# Shaping a nanobody against an antibiotic biosynthesis monooxygenase

The surface this nanobody covers is a short, acidic helix, the loops on either side of it, and a few neighboring strand residues. It belongs to an antibiotic biosynthesis monooxygenase from Cyanophyceae. Every structure and outcome here is computed, and none comes from an experiment.

Target sequence: MIERRWHGKVPQHLSEKFFHYLVDTGVRETIQLPGNLGARVLKNEKDEWVHFVLVTFWRSMEDITAFAGQDLSKAVLYPEDEKYELVPDLHVEHYEVVEDFQPGVET

Starting nanobody: EVQLVESGGGLVQAGESLRLSCAASGSISDAVTVGWYRQPPGKQREGVAAIWINGMIWYAESVKGRFAISKANAKNTVYLQMNSLRPEDTAVYYCKVVKDNELYWGQGTQVTVSS

Structure prediction before any mutation:
């Protein structure tokens, strides 16, 4: 399982609207694709900014190409992101999920 | 650090055109975004137009078909061509540059459109 992480920040007063927009774009567009295994949105409020991390889970790096195109290291950006004064990372990180541990679950 | 200076604002009549310029003190070729914002009297600042580093362009619905954003990387300058101006376009117009995970604003230029 591959984890893809994208980070961006928006002004605090636009953060709630941006969250819903991020769900309607990055989350919805990924979870409907073959080989997507889910998504998670993380946030951290810091000063006048709210930082968002979109975490998407995939069966393989190849399955991500339907979302991100051939250069998987590049962030997927939308023209309308500017509506929310987004300051995005232009590049993303991918990690192999080696093992997942849950509290109180023996395997 | 990038400094931004807007120019080209002024008083015009409805239906007329203005061209705004924004001179940057440094390179804008590697800016994530360059764009224009405006603050109408007594209202919150709102986005007008932007150019992303990958060449995508965004316009607010209220200005589509009337305004055109462009940039000249060799001159470190961003432009806003404003055609068919309306009284509701009256605002202070600000240039914005996003570069190196930092957001830079100009001081603004006043545009006033009379009926």
């Amino acid at each position: 399982m591959i984890e893809r992480r994208w980070h961006g920040k928006v002004p605090q007063h636009l953060s709630e609207k941006f969250f819903h927009y991020l769900v309607d774009t990055g989350v919805r567009e990924t979870i409907q694709l073959p080989g997507n295994l889910g998504a998670r949105v993380l946030k951290n409020e810091k000063d006048e900014w709210v930082h968002f991390v979109l975490v998407t889970f995939w069966r393989s790096m190849e399955d991500i190409t339907a979302f991100a195109g051939q250069d998987l290291s590049k962030a997927v950006l939308y023209p309308e992101d500017e509506k929310y004064e987004l300051v995005p990372d232009l590049h993303v990180e991918h990690y192999e999920v080696v093992e997942d541990f849950q509290p109180g679950v023996e395997t | 650090e990038v400094q931004l200076v807007e120019s080209g604002g002024g008083l015009v009549q409805a239906g007329e055109s203005l061209r705004l310029s924004c001179a940057a003190s440094g390179s804008i070729s590697d800016a994530v975004t360059v764009g224009w914002y405006r603050q109408p009297p007594g209202k919150q600042r709102e986005g007008v137009a932007a150019i992303w580093i990958n060449g995508m362009i965004w316009y607010a619905e209220s200005v589509k078909g009337r305004f055109a954003i462009s940039k000249a990387n060799a001159k470190n300058t961003v432009y806003l061509q404003m055609n068919s101006l309306r009284p509701e376009d009256t605002a202070v117009y600000y240039c914005k540059v996003v570069k190196d995970n930092e957001l830079y604003w100009g001081q603004g230029t006043q545009v006033t459109v009379s009926s």

Numbering is sequential along each chain, with no antibody scheme. Substitutions are always in the binder, and each candidate is built from, and compared with, the best design so far.

## Candidate 1: M56K, I57L, W58I

Q: In CDR2, Met56 lies against target Leu77, Tyr78 and Pro79, and Ile57 grazes that proline. Trp58 covers target Pro79, Glu80, Glu82 and Lys83. What follows from M56K, I57L and W58I?

A: The candidate is expected to be a much weaker binder, and no reliable complex emerges. Losing a broad ring and putting charge against nonpolar residues may both contribute.

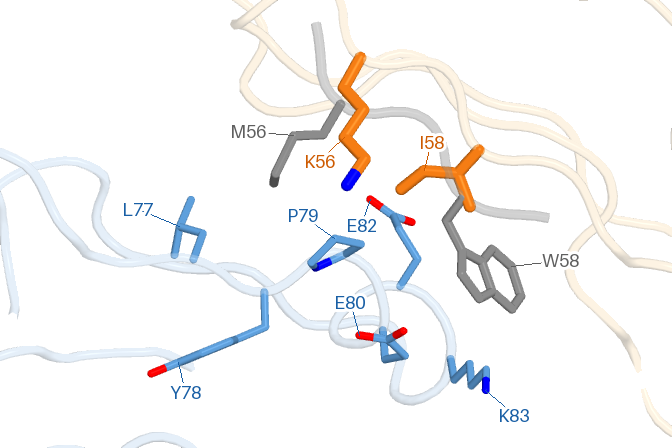
W58I and M56K near target Leu77 to Glu80, Glu82 and Lys83, with old side chains gray, new ones orange and target residues blue. Throughout, dashed lines are the polar contacts of just the one model drawn; the description keeps to bonds found in a majority of the models.

## Candidate 2: A50T, K96P, N101G

Q: Ala50 touches target Glu82, Lys96 forms a salt bridge with it, and Asn101 makes a backbone hydrogen bond to target Lys9. What do A50T, K96P and N101G do?

A: They are predicted to weaken binding greatly, leaving the nanobody's placement uncertain. Proline cannot supply the salt bridge and may distort the base of CDR3.

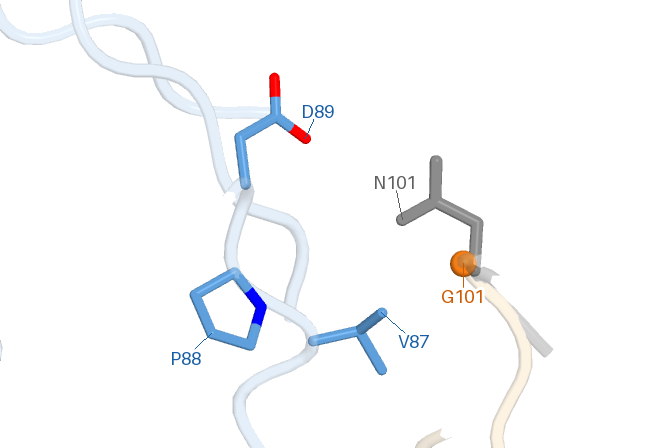
N101G near target Val87, Pro88 and Asp89.

## Candidate 3: V32D, K96R

Q: Val32 in CDR1 rests on target Pro88 and Leu90, while Lys96 pairs with target Glu82. How does V32D with K96R fare?

A: It is far inferior by the score, with no dependable binding geometry. Aspartate probably suits this nonpolar patch poorly, and arginine keeps lysine's charge but changes its shape.

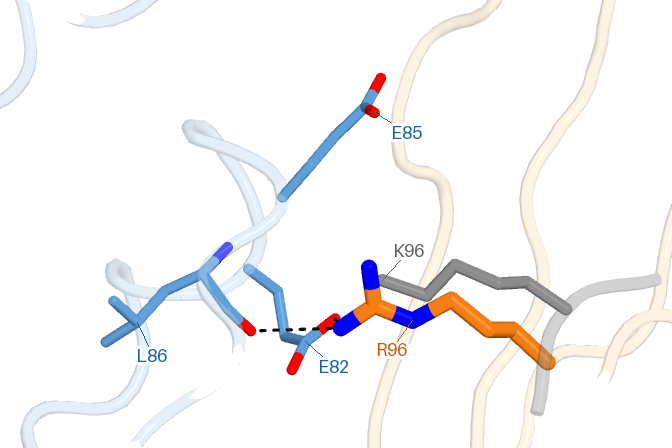
K96R near target Glu82, Glu85 and Leu86.

## Candidate 4: T33S, W58F, N101D

Q: Thr33 skims target Glu82, Trp58 covers the target helix, and Asn101 has its backbone bond to target Lys9. What comes of T33S, W58F and N101D?

A: They are predicted to strengthen binding greatly, and all three carry forward. Ser33 still skims Glu82, and Phe58 keeps the helix contacts. Asp101 retains the backbone bond and adds a salt bridge to target Lys9, although it sits near the like-charged target Asp89.

Elsewhere, binder Leu103 gains contact with target Glu85 and Val87, and binder Trp105 with Glu85. Hydrogen bonds from binder Tyr37 to target Glu82 and from binder Trp52 to the target Pro79 backbone disappear. The new charge pair is a plausible cause of the gain, but no substitution is tested alone.

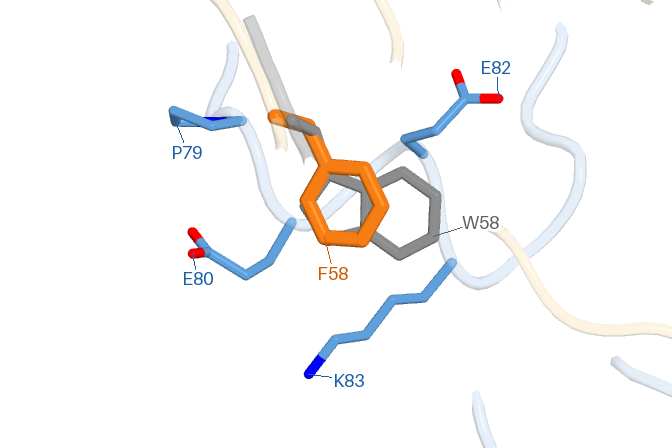
W58F near target Pro79, Glu80, Glu82 and Lys83.

## Candidate 5: S33G, W52R, M56V

Q: Ser33 borders target Glu82, Trp52 meets target Asp81, Glu82 and Pro88, and Met56 spans target Leu77 to Pro79. What about S33G, W52R and M56V?

A: They are expected to reduce affinity sharply, and the complex is unresolved. Arginine complements the nearby acids in charge, but probably cannot replace tryptophan's flat surface.

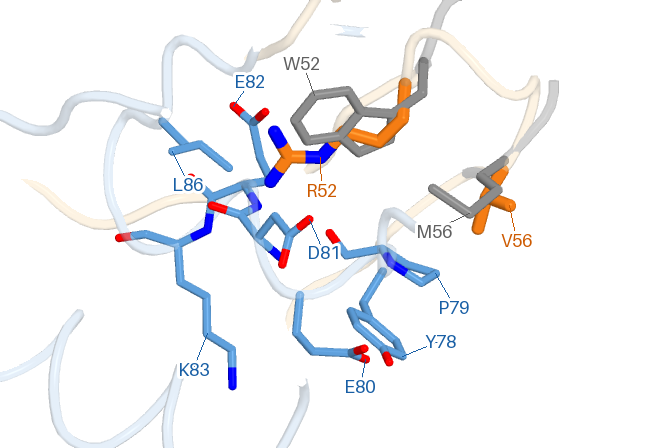
W52R and M56V, overlaid on the earlier design's pose, near target Tyr78 to Lys83.

## Candidate 6: F58I, V98H

Q: Phe58 lies on the target helix, and Val98 in CDR3 touches target Val87. Where do F58I and V98H lead?

A: They give a much weaker predicted binder with no trustworthy placement. Isoleucine may cover the helix poorly, and histidine may be too bulky beside Val87.

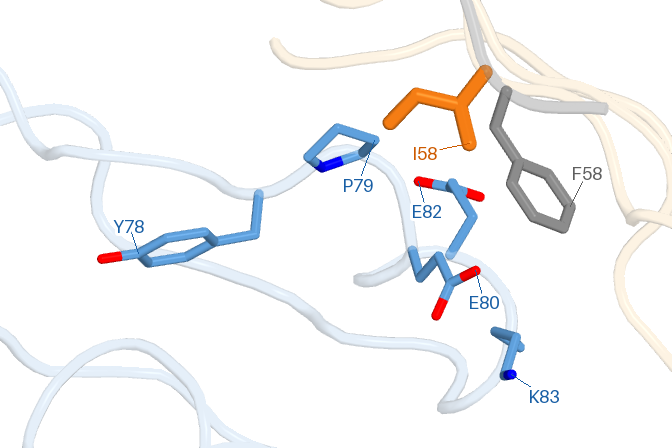
F58I near target Tyr78, Pro79, Glu80, Glu82 and Lys83.

## Candidate 7: A50F, I57F, L103F

Q: Ala50 contacts target Glu82, Ile57 brushes target Pro79, and Leu103 meets target Trp49, Glu85 and Val87. How do A50F, I57F and L103F perform?

A: The candidate is far inferior by the score and lacks a convincing complex. Crowding is a likely reason, especially where a ring replaces alanine's methyl group.

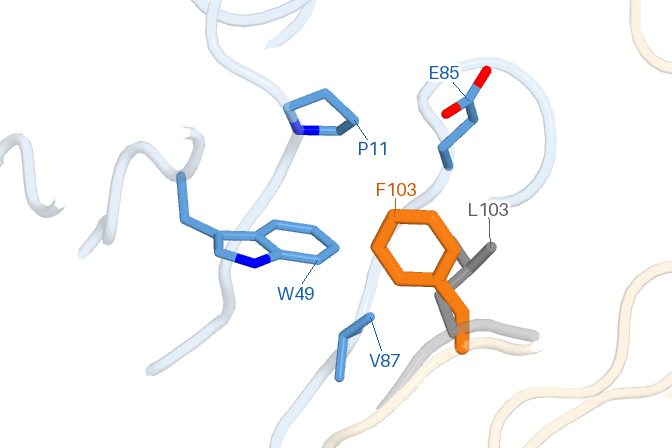
L103F, overlaid on the earlier design's pose, near target Pro11, Trp49, Glu85 and Val87.

## Candidate 8: S33N, D101E, E102A

Q: Ser33 and Glu102 only graze target Glu82 and Val87, respectively, while Asp101 pairs with target Lys9. What changes with S33N, D101E and E102A?

A: Binding is predicted to weaken. Binder Asn33 and Tyr37 gain hydrogen bonds to target Glu82, and Ala102 remains peripheral. Glu101 keeps the backbone bond and stays near target Asp89, but loses the salt bridge. Its extra length may misplace the charge, at a cost the new bonds do not repay.

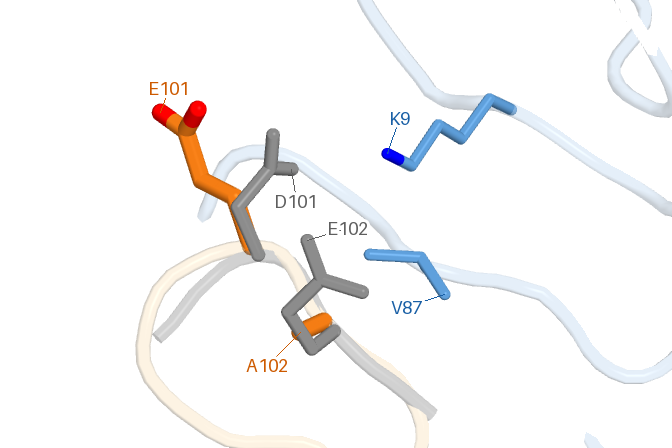
D101E and E102A near target Lys9 and Val87.

## Candidate 9: V32Y, L103I

Q: Val32 sits against target Pro88 and Leu90, and Leu103 against target Trp49, Glu85 and Val87. What do V32Y and L103I bring?

A: They are expected to reduce affinity greatly, with no clear bound arrangement. Tyrosine may be too large, and isoleucine's branching may fit differently from leucine's.

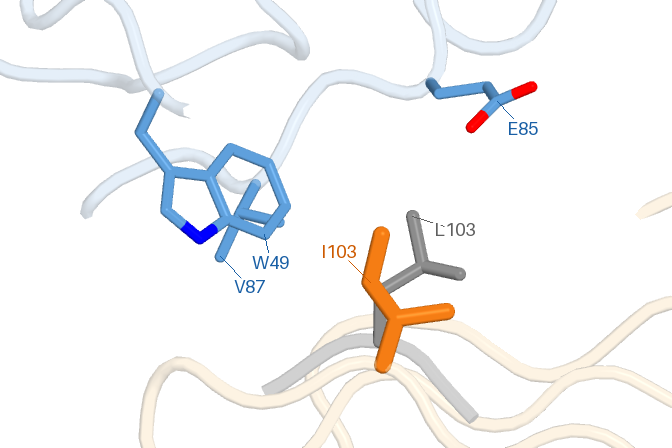
L103I near target Trp49, Glu85 and Val87.

## Candidate 10: V98P, D101N

Q: Val98 contacts target Val87, and Asp101 bridges to target Lys9. How does CDR3 respond to V98P and D101N?

A: The candidate is expected to be a far weaker binder and cannot be placed reliably. Asparagine gives up the charge, but the starting design forms a modelled complex with it, so proline's backbone constraint probably contributes.

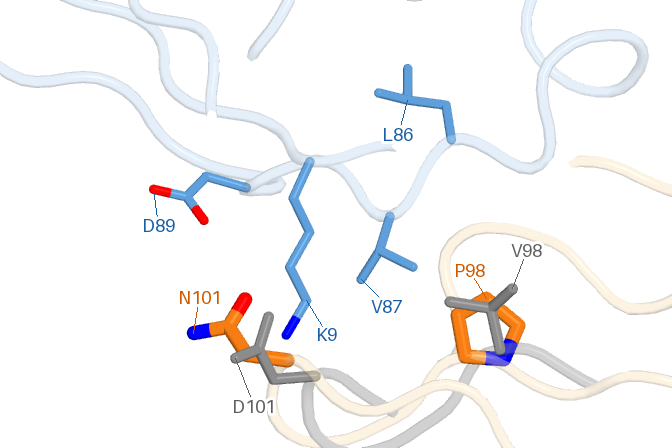
D101N and V98P near target Lys9, Leu86, Val87 and Asp89.

## Candidate 11: V32T, S33F, I53T

Q: Val32 and Ile53 share target Leu90, Val32 also meets target Pro88, and Ser33 skims target Glu82. What results from V32T, S33F and I53T?

A: Predicted binding weakens greatly, and the geometry is uncertain. Two hydroxyls may suit the nonpolar patch poorly, while phenylalanine may crowd Glu82.

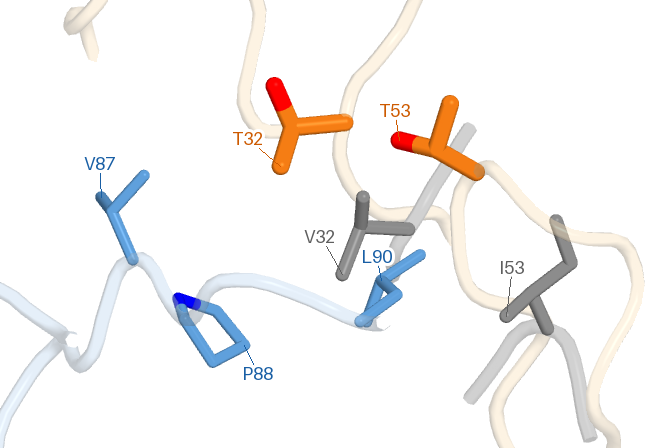
V32T and I53T near target Val87, Pro88 and Leu90.

## Candidate 12: I53L, F58M, K96R

Q: Ile53 touches target Leu90, Phe58 covers the target helix, and Lys96 pairs with target Glu82. What is the effect of I53L, F58M and K96R?

A: The candidate is far inferior by the score, with no credible complex. Each substitution preserves nonpolar character or charge, which suggests that shape matters too.

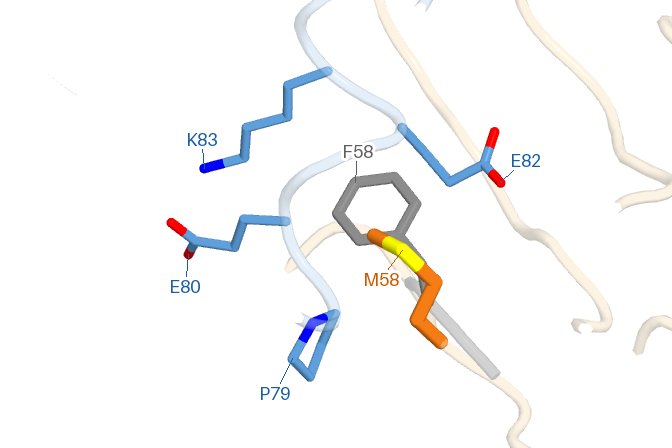
F58M near target Pro79, Glu80, Glu82 and Lys83.

## Candidate 13: A50P, K96R, V98W

Q: Ala50 and Lys96 both meet target Glu82, and Val98 meets target Val87. What happens with A50P, K96R and V98W?

A: They are predicted to weaken binding severely, and no placement is dependable. Proline could disturb the binder's strand, and the two larger residues could overfill the interface.

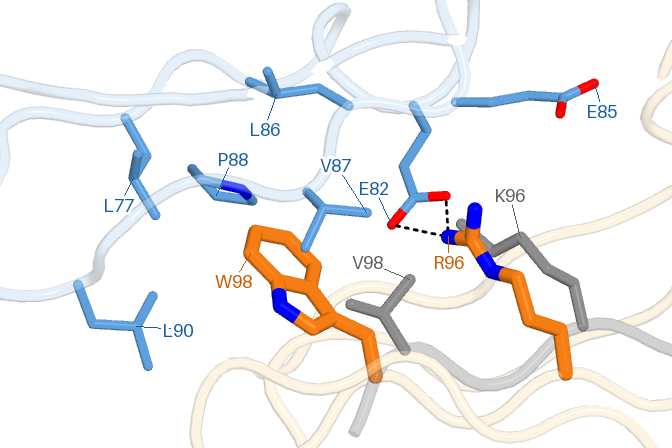
V98W and K96R near target Glu82, Glu85 to Pro88, and Leu90.

## Candidate 14: F58T, K96R

Q: Phe58 and Lys96 both reach target Glu82, one as a ring over the helix and one as a charge partner. How do F58T and K96R compare?

A: A much weaker binder is expected, without a well-defined complex. Threonine probably covers too little helix. Arginine may also fit poorly, but its effect is not isolated.

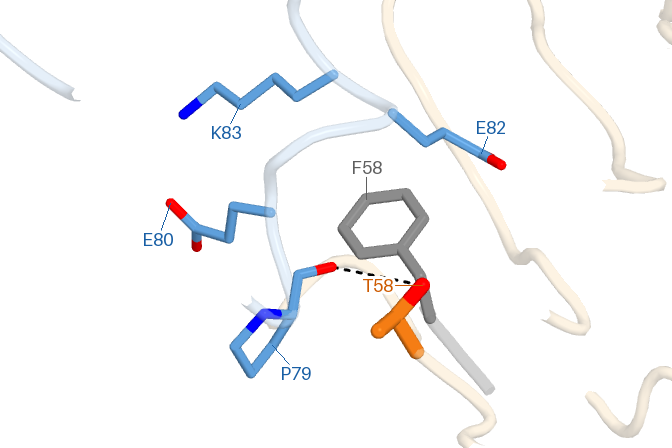
F58T near target Pro79, Glu80, Glu82 and Lys83.

## Candidate 15: S33K, W52Y, F58V

Q: Ser33 brushes target Glu82, while Trp52 and Phe58 press against it and its helix neighbors. What do S33K, W52Y and F58V yield?

A: They are expected to reduce affinity steeply, leaving the binding mode unclear. Adding positive charge apparently does not compensate for less aromatic surface, and lysine may itself lack room.

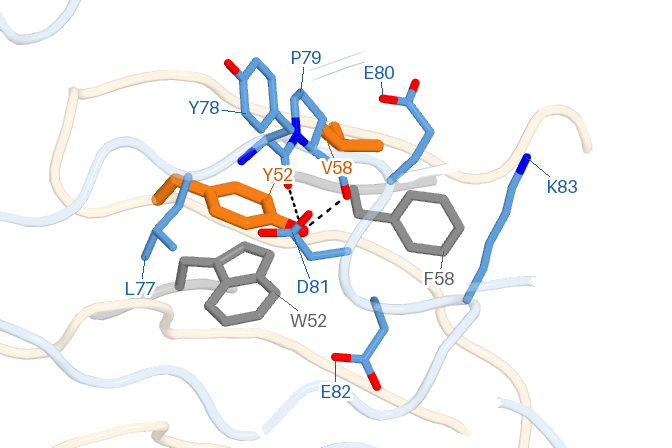
W52Y and F58V near target Leu77 to Lys83.

## Candidate 16: I57V, V98I, L103F

Q: Ile57 grazes target Pro79, Val98 touches target Val87, and Leu103 meets target Trp49, Glu85 and Val87. What about I57V, V98I and L103F?

A: The candidate is far inferior by the score, although a complex is still modelled. Val57 and Ile98 keep the old contacts, and binder Tyr37 regains its hydrogen bond to target Glu82. Phe103 holds target Glu85 and Val87 but loses Trp49. That may matter, though the contacts hardly explain so large a drop.

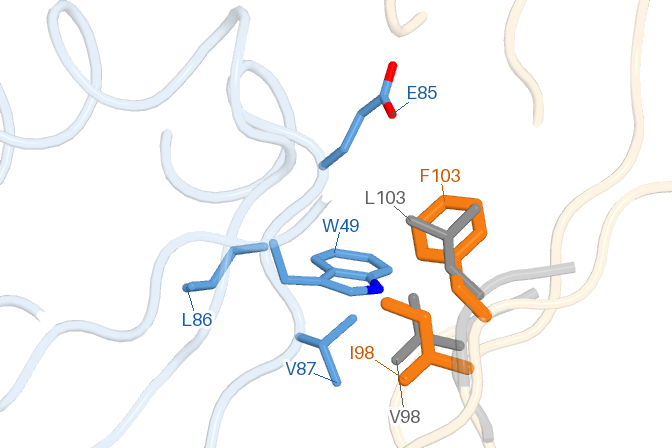
L103F and V98I near target Trp49, Glu85, Leu86 and Val87.

## Candidate 17: I53V, V98T

Q: Ile53 rests on target Leu90, and Val98 on target Val87. What follows from I53V and V98T?

A: They are expected to enhance affinity, and both carry forward. Each new residue keeps its predecessor's partner. Binder Ser33 and Tyr37 gain hydrogen bonds to target Glu82, as does binder Trp52 to the target Pro79 backbone. Binder Asp101 is no longer close to target Asp89, while binder Leu103 loses target Glu85. The nanobody may settle into a better seat, though neither substitution can be credited alone.

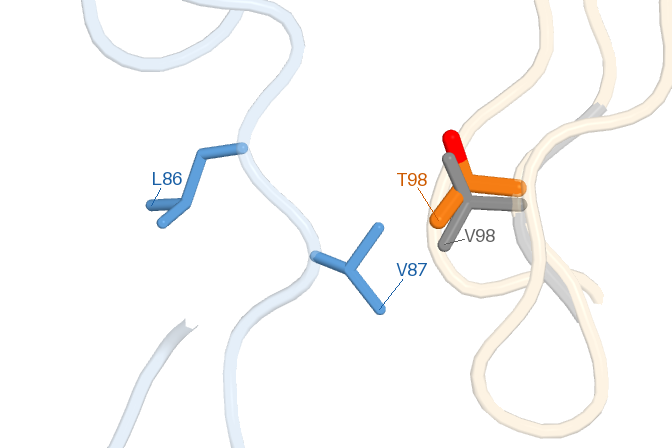
V98T near target Leu86 and Val87.

## Candidate 18: S33P, D101Y

Q: Ser33 now hydrogen-bonds to target Glu82, and Asp101 holds target Lys9 by a backbone bond and a salt bridge. What do S33P and D101Y do?

A: They are predicted to weaken binding greatly, and no reliable complex remains. Proline lacks the hydroxyl and tyrosine the charge, so both side-chain interactions are probably lost.

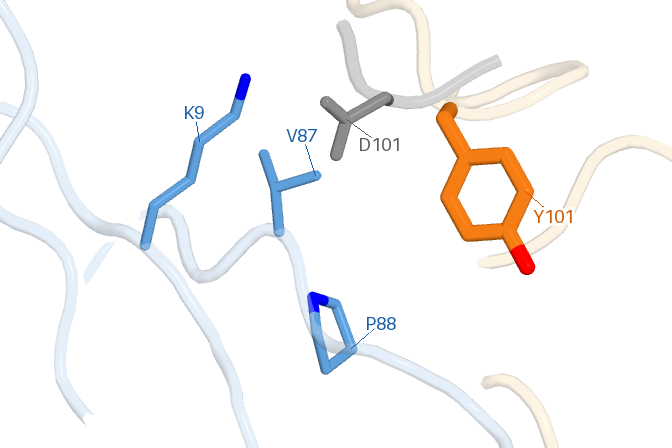
D101Y, overlaid on the earlier design's pose, near target Lys9, Val87 and Pro88.

## The resulting design and what the target favors

Candidate 17 is the best overall, carrying T33S, I53V, W58F, V98T and N101D. It is far superior to the start by the score, and its interface is predicted with moderate confidence.

Final nanobody: EVQLVESGGGLVQAGESLRLSCAASGSISDAVSVGWYRQPPGKQREGVAAIWVNGMIFYAESVKGRFAISKANAKNTVYLQMNSLRPEDTAVYYCKVTKDDELYWGQGTQVTVSS

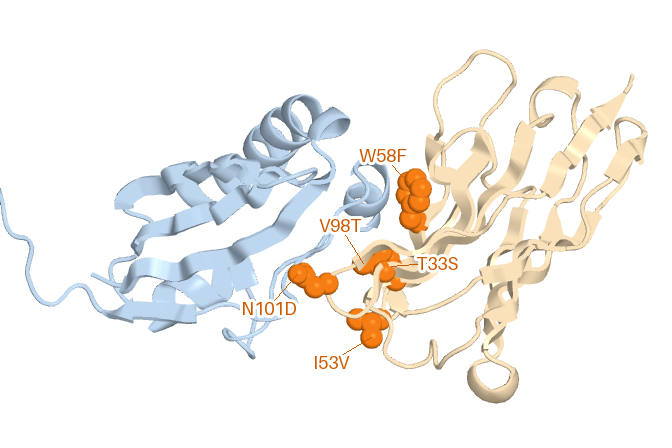
The whole final complex, with the target pale blue, the binder pale orange and side chains that differ from the start as orange spheres.

The predictions favor a binder that surrounds target Glu82. Binder Lys96 supplies the opposite charge, Ser33 and Tyr37 offer hydrogen bonds, and small Ala50 sits alongside. The binder's aromatic Trp52 and Phe58 cover the helix, with Met56 reaching target Leu77 to Pro79.

Along the following loop, they favor compact binder side chains: Val32 and Val53 on target Leu90, and Thr98 on target Val87. Binder Leu103 spans target Trp49 and Val87, and binder Asp101 pairs with target Lys9. Target Glu85 meets the binder's framework, forming a salt bridge with Arg45 and touching Tyr37 and Trp105.

Because the substitutions come in groups, the cautions are inferences. The predictions disfavor candidates that lose the ring at binder position 58, replace Trp52, Lys96, Asp101 or Leu103, add bulk at 32, 33, 50 or 98, or put proline into the interface.